# Mutating a minibinder against an HxlR family regulator

Our target is a DNA-binding HxlR family transcriptional regulator from Actinomycetes.

Here is its sequence: MNDTKIGHDQGPCPIGRAGSLLGERWVLLILRDAMLGLRRFDEFRGHLGIADNILAGRLRRMVEAGLLVKTPYQDGNRIREEYRLTEAGADLAPVLRALADWGHRHTGGAEEAAPMRAVHVDCGGDLRPDNQCTRCGAKVGREEEAWIRPWHSPAPVRLAAPTAAAARRESATGATVVGSG

And here is the minibinder we start from: SLLEELLKKEEEVLEKYKNKSAEEILKGFNELVEEVAKRAKEEGVEEALYEENVFVQRMGQPFYNLIQKKKKEE

The predicted pose of the binder on its target:
């Protein structure tokens, strides 16, 4: 029988594509830490306790996949590199929020800690999944969003801005586009 | 920088709070966050936000754990 079934090959599934990237151990946690402002290899290593060779491989994979970009910075007399979110990487923040909510409700621990909250920095109100503030009604942009993880820190942490300006600057200078596009 | 100093001395920093109440520990943590950001502001607003975030990411858990321990003792 030469009938090629594509049964379990359901064509290109976006969840499947995202999962092949995000499902490697540590990738979701590195992404979380980058959204919360960490940039440098030793910061990720120190916070996560991850082995050097594993961290290096994960960061390389995330750069190749377009979630992070390597950016030079001056460290004394040396030029070193740090990792900054791209727009695509920053766009995973709602996914991490949904995952945190699911984890809080379904993996135990709800009695031991309050859940993570996403809040409107200026007014302190909780954000709905669509980023509408429940206190003031504003639709809150990424630059006004902060996360509170009560098991980790008493202070809110503002989300890091992506470096989309660098990537989009090349695009924007090349075309008027399209916004149509 | 102040951030580097505090991270090098994590245990000493926490020791100053071992005999404080949960409320005092929380207040002290928030003050340290503000001091880190204020000192980094000499290098720009983006650097202040970055250093504040690094401090919270590295020191938040130890302070949270101490606060919870004190709440159980209270």
């Amino acid at each position: 029988m030469n009938d090629t079934k594509i049964g379990h090959d359901q064509g290109p599934c976006p969840i499947g594509r995202a999962g092949s990237l995000l499902g490697e151990r540590w990738v979701l946690l590195i992404l979380r830490d980058a959204m919360l402002g960490l940039r440098r290899f030793d910061e990720f290593r120190g916070h996560l306790g991850i082995a050097d060779n594993i961290l290096a491989g994960r960061l390389r994979r995330m750069v190749e996949a377009g979630l992070l970009v390597k950016t030079p910075y001056q460290d004394g007399n040396r030029i070193r590199e740090e990792y900054r979110l791209t727009e695509a990487g920053a766009d995973l923040a709602p996914v991490l929020r949904a995952l945190a909510d699911w984890g809080h409700r379904h993996t135990g621990g709800a009695e031991e800690a309050a859940p993570m909250r996403a809040v409107h920095v200026d007014c302190g109100g909780d954000l709905r999944p669509d980023n509408q503030c429940t206190r003031c009604g504003a639709k809150v942009g990424r630059e006004e969003e902060a996360w509170i993880r009560p098991w980790h820190s008493p202070a809110p942490v503002r989300l890091a801005a992506p470096t989309a300006a660098a990537a989009r600057r090349e695009s924007a200078t090349g075309a008027t586009v399209v916004g149509s596009g | 920088s102040l951030l580097e100093e505090l991270l090098k001395k994590e245990e000493e920093v926490l020791e100053k709070y071992k005999n404080k109440s949960a409320e005092e520990i929380l207040k002290g943590f928030n003050e340290l966050v503000e001091e880190v950001a204020k000192r980094a502001k000499e290098e720009g607003v983006e650097e202040a936000l970055y250093e504040e975030n690094v401090f919270v990411q590295r020191m938040g858990q130890p302070f949270y754990n101490l606060i919870q321990k004190k709440k159980k003792e209270e």

Every structure and outcome we discuss is a computed prediction, plausible but untested by experiment.

## Design 1: R58M

We begin in the binder's third helix, where Arg58 has no lasting contact with the target. Predicted binding affinity following R58M turns out higher.

Met58 settles against the target's His47, probably because an uncharged, greasy side chain suits that ring better than arginine does. This design becomes our template, the best so far, on which we make the next mutation.

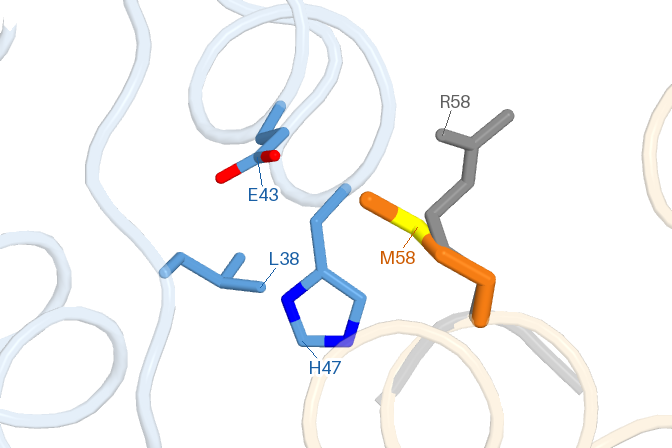
R58M near target Leu38, Glu43 and His47, with the old side chain in gray, the new one in orange and the target's residues in blue. These views use one predicted model apiece and draw its polar contacts as dashes; the text follows the consensus of the predictions, so the two can differ.

## Design 2: N53T

On the same helix, Asn53 hydrogen-bonds to the backbone of target Arg158. Carrying N53T, the modelled complex appears less stable than the template.

This binder cannot be placed reliably on the target, so we have no new contacts to inspect. Threonine is shorter and branches early, and may simply fail to reach that backbone. We keep Asn53.

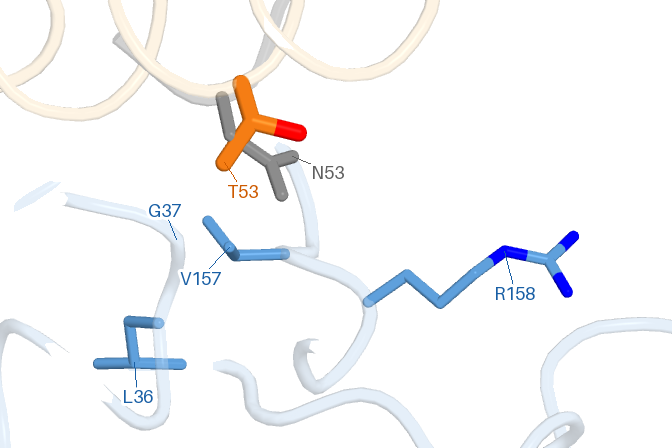
N53T with target Leu36, Gly37, Val157 and Arg158.

## Design 3: L49Q+Q57M

Now take two mutations in helix 3. Leu49 has no steady partner, while Gln57 rests on target Leu36 and Leu38 and hydrogen-bonds to Arg149, with a backbone hydrogen bond to His47 as well. It seems that L49Q+Q57M, when placed in the template, is favorable to predicted binding.

Gln49 lies against target Arg158. Met57 gives up those hydrogen bonds and packs against target Asp33, Leu36 and Leu38, and the binder's Asn53 gains a hydrogen bond to the Leu36 backbone. Methionine plausibly suits the leucines, but we cannot divide the credit. Both mutations join the template.

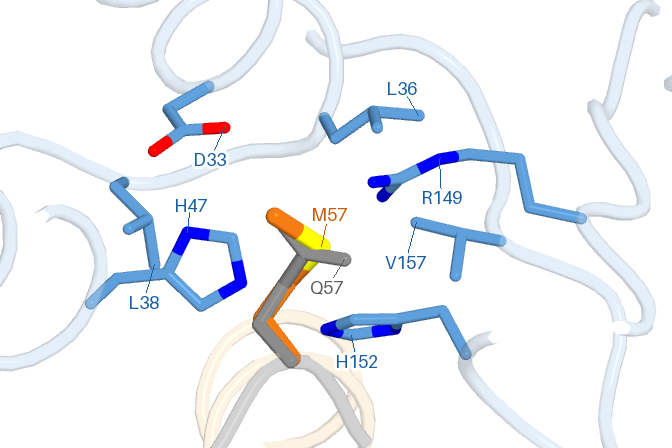
Q57M among target Asp33, Leu36, Leu38, His47 and Arg149.

## Design 4: E10K+V33M+V56I

Here each helix gets a mutation. Glu10 and Val33 do not engage the target, and Val56 touches its Ala155 and Val157. Here is the call for E10K+V33M+V56I: predicted binding is up.

Ile56 keeps the same partners with a larger side chain, Met33 reaches target Ala155 from helix 2, and Lys10 stays out of contact. Fuller hydrophobic packing on this target loop is a reasonable explanation, though no mutation is tested alone. We carry all three forward.

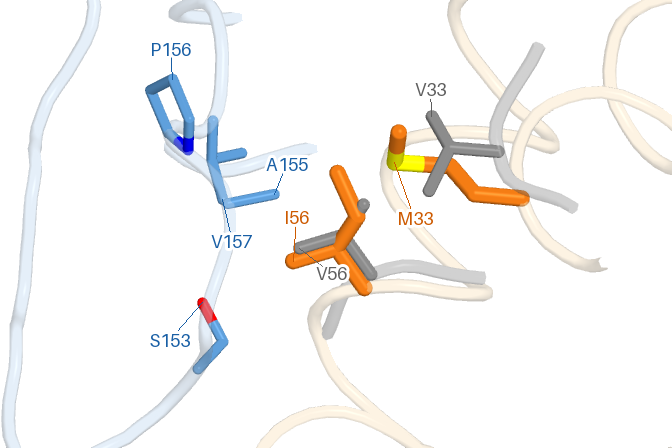
V56I and V33M beside target Ser153, Ala155, Pro156 and Val157.

## Design 5: E35K+I56V+M58K

Glu35, in helix 2, has no regular contact. Ile56 covers target Ala155 and Val157, and Met58 lies on target Gly46 and His47. What happens to computed binding with E35K+I56V+M58K is that it goes down.

Lys35 finds no partner, Val56 loses Ala155, and Lys58 moves over to target Glu43. Other contacts shift both ways, with the binder's Val54 leaving target Leu38 and its Ile67 meeting target Pro154. Thinner hydrophobic packing at 56 and 58 may be the cost. The template stands.

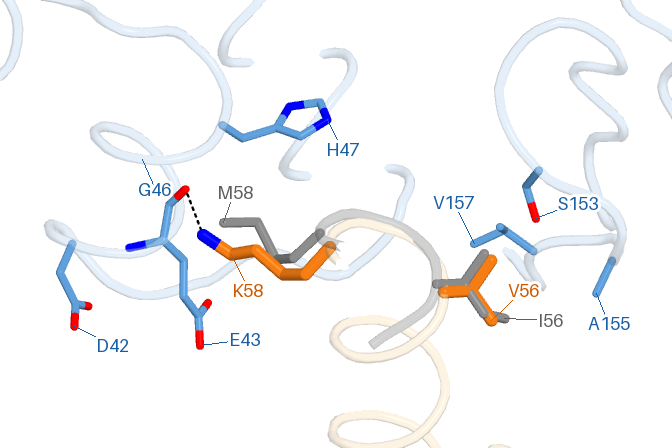
I56V and M58K with target Glu43, Gly46, His47, Ala155 and Val157.

## Design 6: F29I

Consider Phe29, which reaches from helix 2 to the target's Pro154. Modelled affinity following F29I turns out lower.

Ile29 makes no lasting contact, and the binder's Leu26 loses Pro154 too. Aromatic rings pack well against proline, so the phenylalanine probably holds this little cluster together. Phe29 stays.

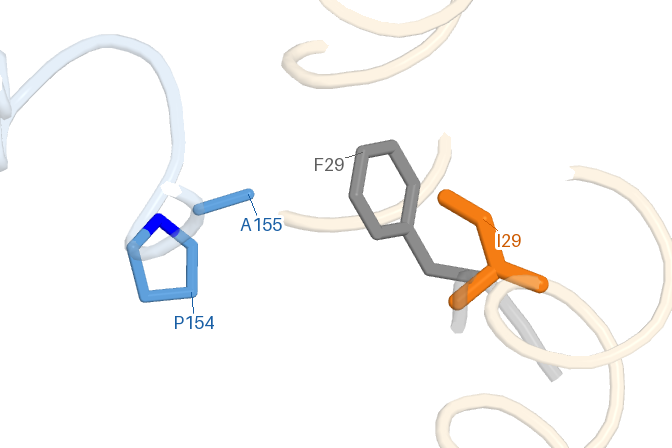
F29I next to target Pro154 and Ala155.

## Design 7: Y50I

Back in helix 3, Tyr50 lies against target Arg39, Arg40 and Glu43, hydrogen-bonding to Arg40 and Glu43. Carrying Y50I, the predicted complex appears less stable than the template.

Ile50 touches only Arg39, whose salt bridge switches from the binder's Glu46 to its Glu47. This charged patch likely prefers tyrosine because it offers both a broad ring and a hydroxyl, and isoleucine has neither. We retain Tyr50.

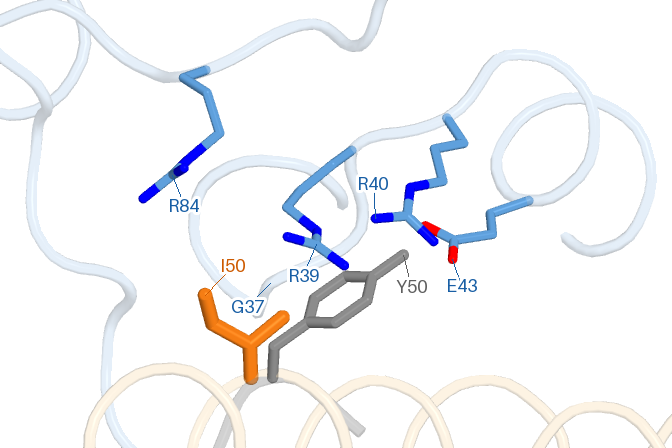
Y50I facing target Arg39, Arg40 and Glu43.

## Design 8: S21T

Ser21 sits in a binder loop, away from the target. It seems that S21T, when placed in the template, is inconsequential for predicted binding.

Thr21 makes no contact either, which is presumably why. A backbone hydrogen bond between binder Met57 and target His152 disappears at no evident cost. The template is unchanged.

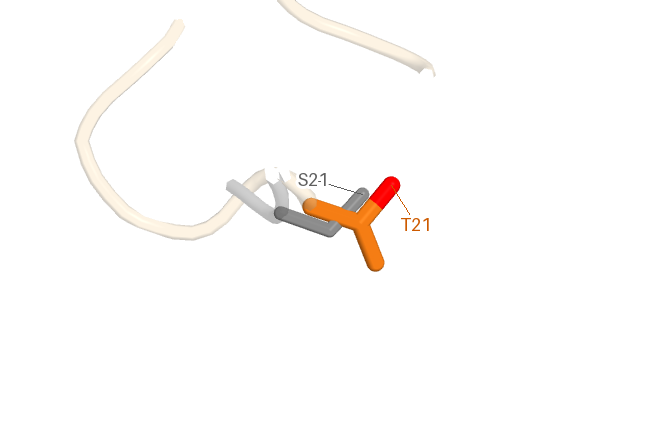
S21T, with no target residue near enough to draw.

## Design 9: E47Q

Glu47 is on helix 3, but in the template it has no settled partner on the target. Here is the call for E47Q: computed binding is flat.

Gln47 is just as unengaged, suggesting that the negative charge here contributes little. We leave Glu47 in place.

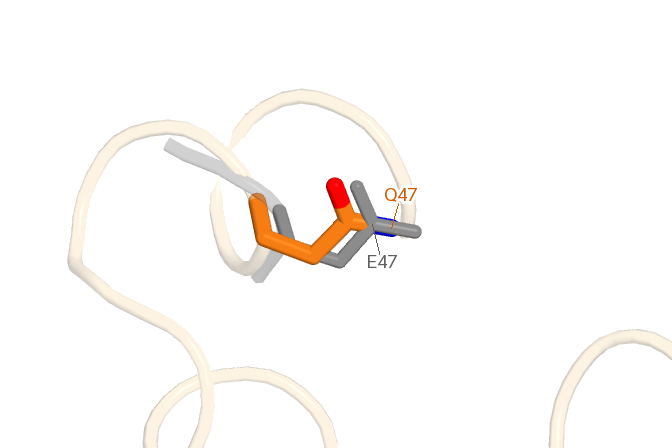
E47Q, with no target residue close enough to appear.

## Design 10: M58F

We return to Met58, resting on target Gly46 and His47. What happens to predicted binding with M58F is that it stays put.

Phe58 keeps those partners and adds target Leu38 and Glu43, the very residues that the binder's Val54 now loses. The ring may therefore just be taking over its neighbor's packing. We continue with Met58.

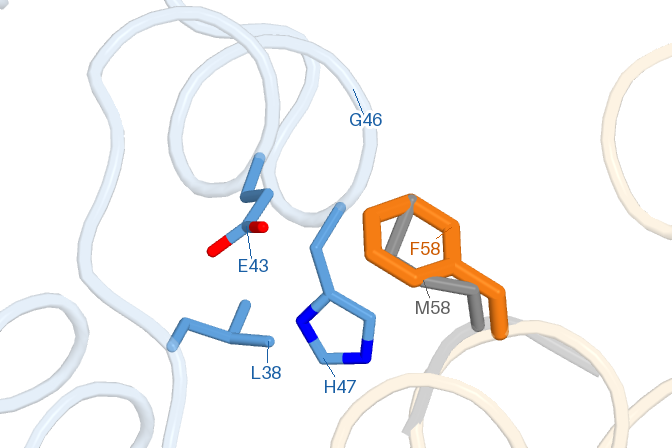
M58F against target Leu38, Glu43, Gly46 and His47.

## Design 11: N53Q

By now Asn53 hydrogen-bonds to the backbones of target Leu36 and Arg158 and touches Val157. Predicted affinity following N53Q turns out far lower.

Gln53 packs against target Leu36, Gly37 and Val157 and keeps the Arg158 bond, but the Leu36 bond is gone. The binder also loses Glu46's salt bridge to Arg39, Tyr50's packing on Glu43 and Met57's backbone bond to His152. With threonine also faring worse, we can infer that this site needs an amide at just asparagine's reach. Asn53 remains.

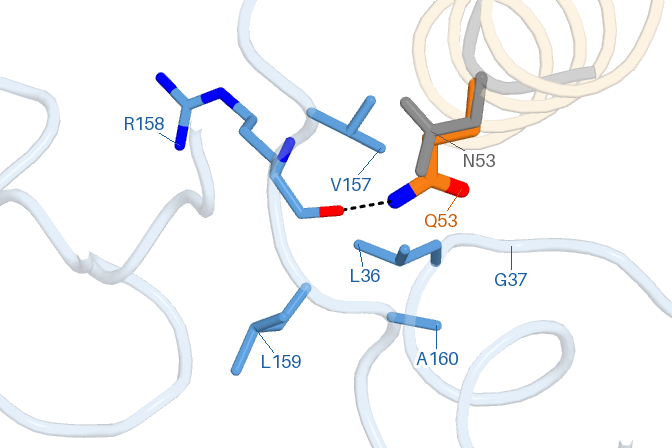
N53Q amid target Leu36, Gly37, Val157 and Arg158.

## Design 12: S21T+N30Y+I56L+Y64Q

Ser21 in the loop and Asn30 in helix 2 have no steady contacts. In helix 3, Ile56 touches target Ala155 and Val157, and Tyr64 lies along target Pro150, Trp151 and His152. Carrying S21T+N30Y+I56L+Y64Q, the modelled complex appears more stable than the template.

Tyr30 now covers Ala155, while Leu56 keeps only Val157. Gln64 hydrogen-bonds to the Pro150 backbone and packs against target Ser153 and Pro154. The binder's Ile67 also reaches Pro154, though its Gln49 and Asn53 slip off target Arg158 and Val157, respectively.

Thr21 touches nothing and was neutral alone, so the gain probably comes from some combination of the others refitting the target loop. All four enter the template.

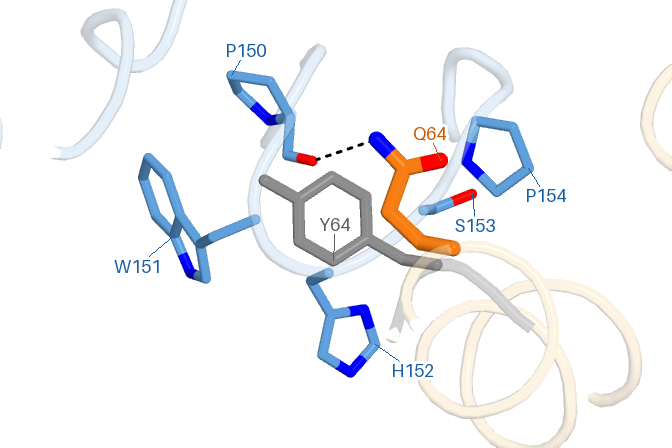
Y64Q alongside target Pro150 through Pro154.

## Design 13: E46Q+V54I+M57V+I67L

These mutations run along helix 3. Glu46 only grazes target Arg39, Val54 touches target Glu43, Met57 covers target Asp33, Leu36 and Leu38, and Ile67 meets target Pro154. It seems that E46Q+V54I+M57V+I67L, when placed in the template, is unfavorable to predicted binding.

Gln46 brushes target Val177, Ile54 adds Leu38, and Leu67 keeps Pro154. Val57 trades Asp33 for target His47 and a backbone hydrogen bond to His152. Nearby, binder Met58 swaps target Gly46 for Glu43, and binder Gln64 picks up His152. These contacts do not clearly explain the decline. We adopt none of the mutations.

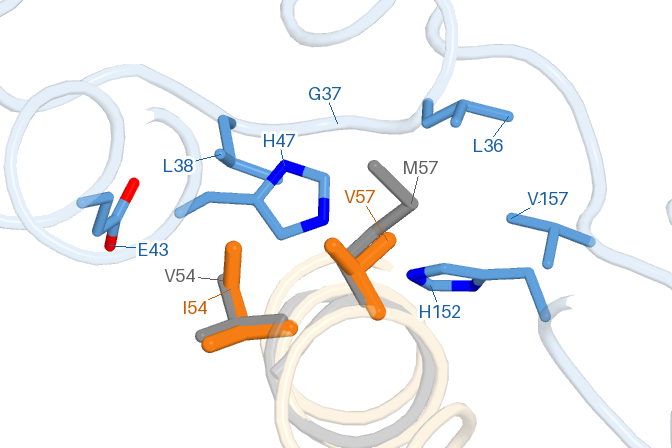
M57V and V54I near target Leu36, Leu38, Glu43, His47 and His152.

## Design 14: K8E+Y30E+V45P+Q64Y

Lys8 in helix 1 and Val45 in helix 3 do not engage the target. Tyr30 rests on target Ala155, and Gln64 bonds to the target's Pro150 backbone while touching Ser153 and Pro154. Here is the call for K8E+Y30E+V45P+Q64Y: expected binding is down.

Glu8, Glu30 and Pro45 find no partners. Tyr64 packs on target Pro150 and Trp151 without the hydrogen bond, binder Ile67 loses Pro154, and binder Glu4 comes near the like-charged target Asp75. The lost loop contacts may be responsible, and proline could also disturb the helix. We stay with the template.

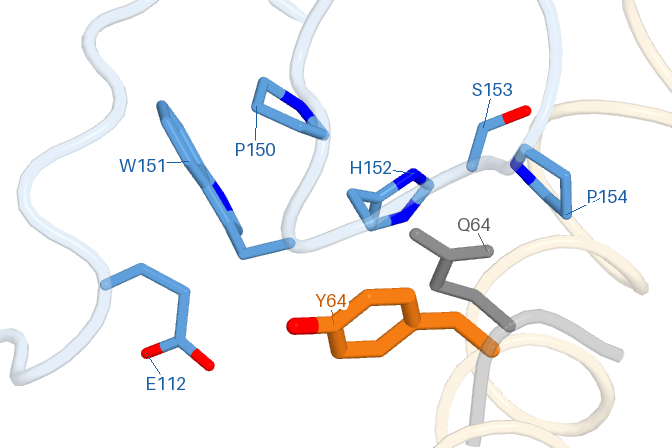
Q64Y beside target Pro150, Trp151, Ser153 and Pro154.

## Design 15: Q61L+Q64G

In helix 3, Gln61 packs against target His152, and their backbones share a hydrogen bond. A turn along, Gln64 holds target Pro150, Ser153 and Pro154. What happens to predicted binding with Q61L+Q64G is that it goes down sharply.

No trustworthy arrangement of the complex emerges, so we can only reason from chemistry. Glycine removes the side chain at 64 and tends to loosen helices, and leucine may fit poorly beside His152. Either or both could be at fault, and we keep neither.

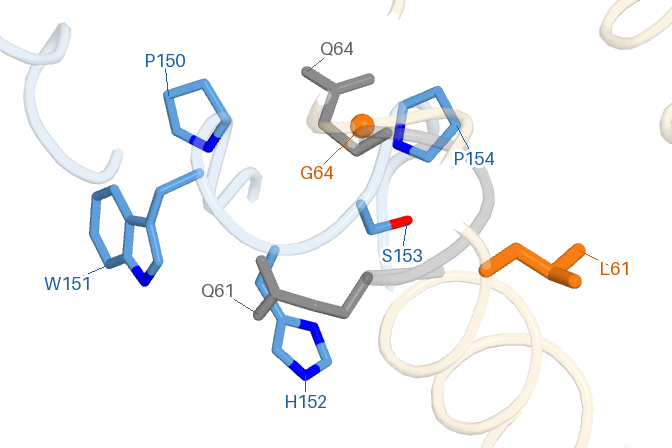
Q64G and Q61L laid onto the template's pose, with target Pro150 through Pro154.

## What this target wants

The best overall is design 12, which is predicted to bind far better than our starting binder. It carries E10K+S21T+N30Y+V33M+L49Q+V56L+Q57M+R58M+Y64Q.

Here is its sequence: SLLEELLKKKEEVLEKYKNKTAEEILKGFYELMEEVAKRAKEEGVEEAQYEENVFLMMMGQPFQNLIQKKKKEE

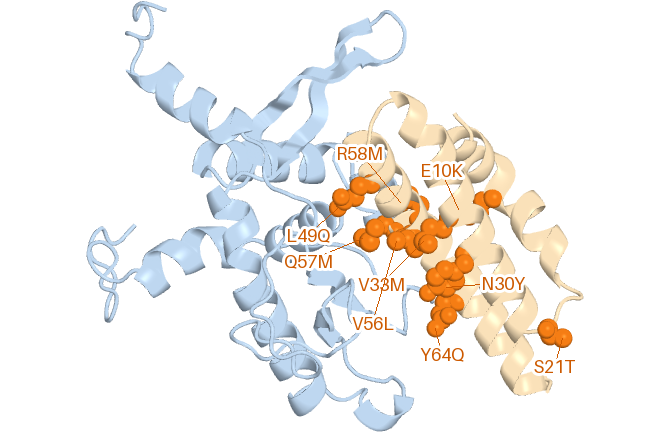
The whole final complex, with the target in pale blue, the binder in pale orange and side chains that differ from the start as orange spheres.

So what do we take home? The predictions favor a binder whose third helix carries precisely placed polar groups. They favor tyrosine at 50 for the target's Arg39, Arg40 and Glu43, and asparagine at 53 to bridge the backbones of target Leu36 and Arg158. Glutamines at 61 and 64 suit the target loop from Pro150 to Pro154, although that evidence comes from grouped mutations.

Around these anchors, the predictions favor hydrophobic packing. Methionine or phenylalanine at 58 covers target His47, and phenylalanine at 29 joins the binder's Leu26 and Ile67 on target Pro154. With less certainty, they support methionine at 57 on target Leu36 and Leu38, leucine or isoleucine at 56 on target Val157, and tyrosine at 30 on target Ala155.

They argue against resizing the binder's Asn53, replacing its rings at 29 or 50 with isoleucine, or removing the amides at 61 and 64 together. Conservative changes outside the interface, as at 21 and 47, are expected to gain us little.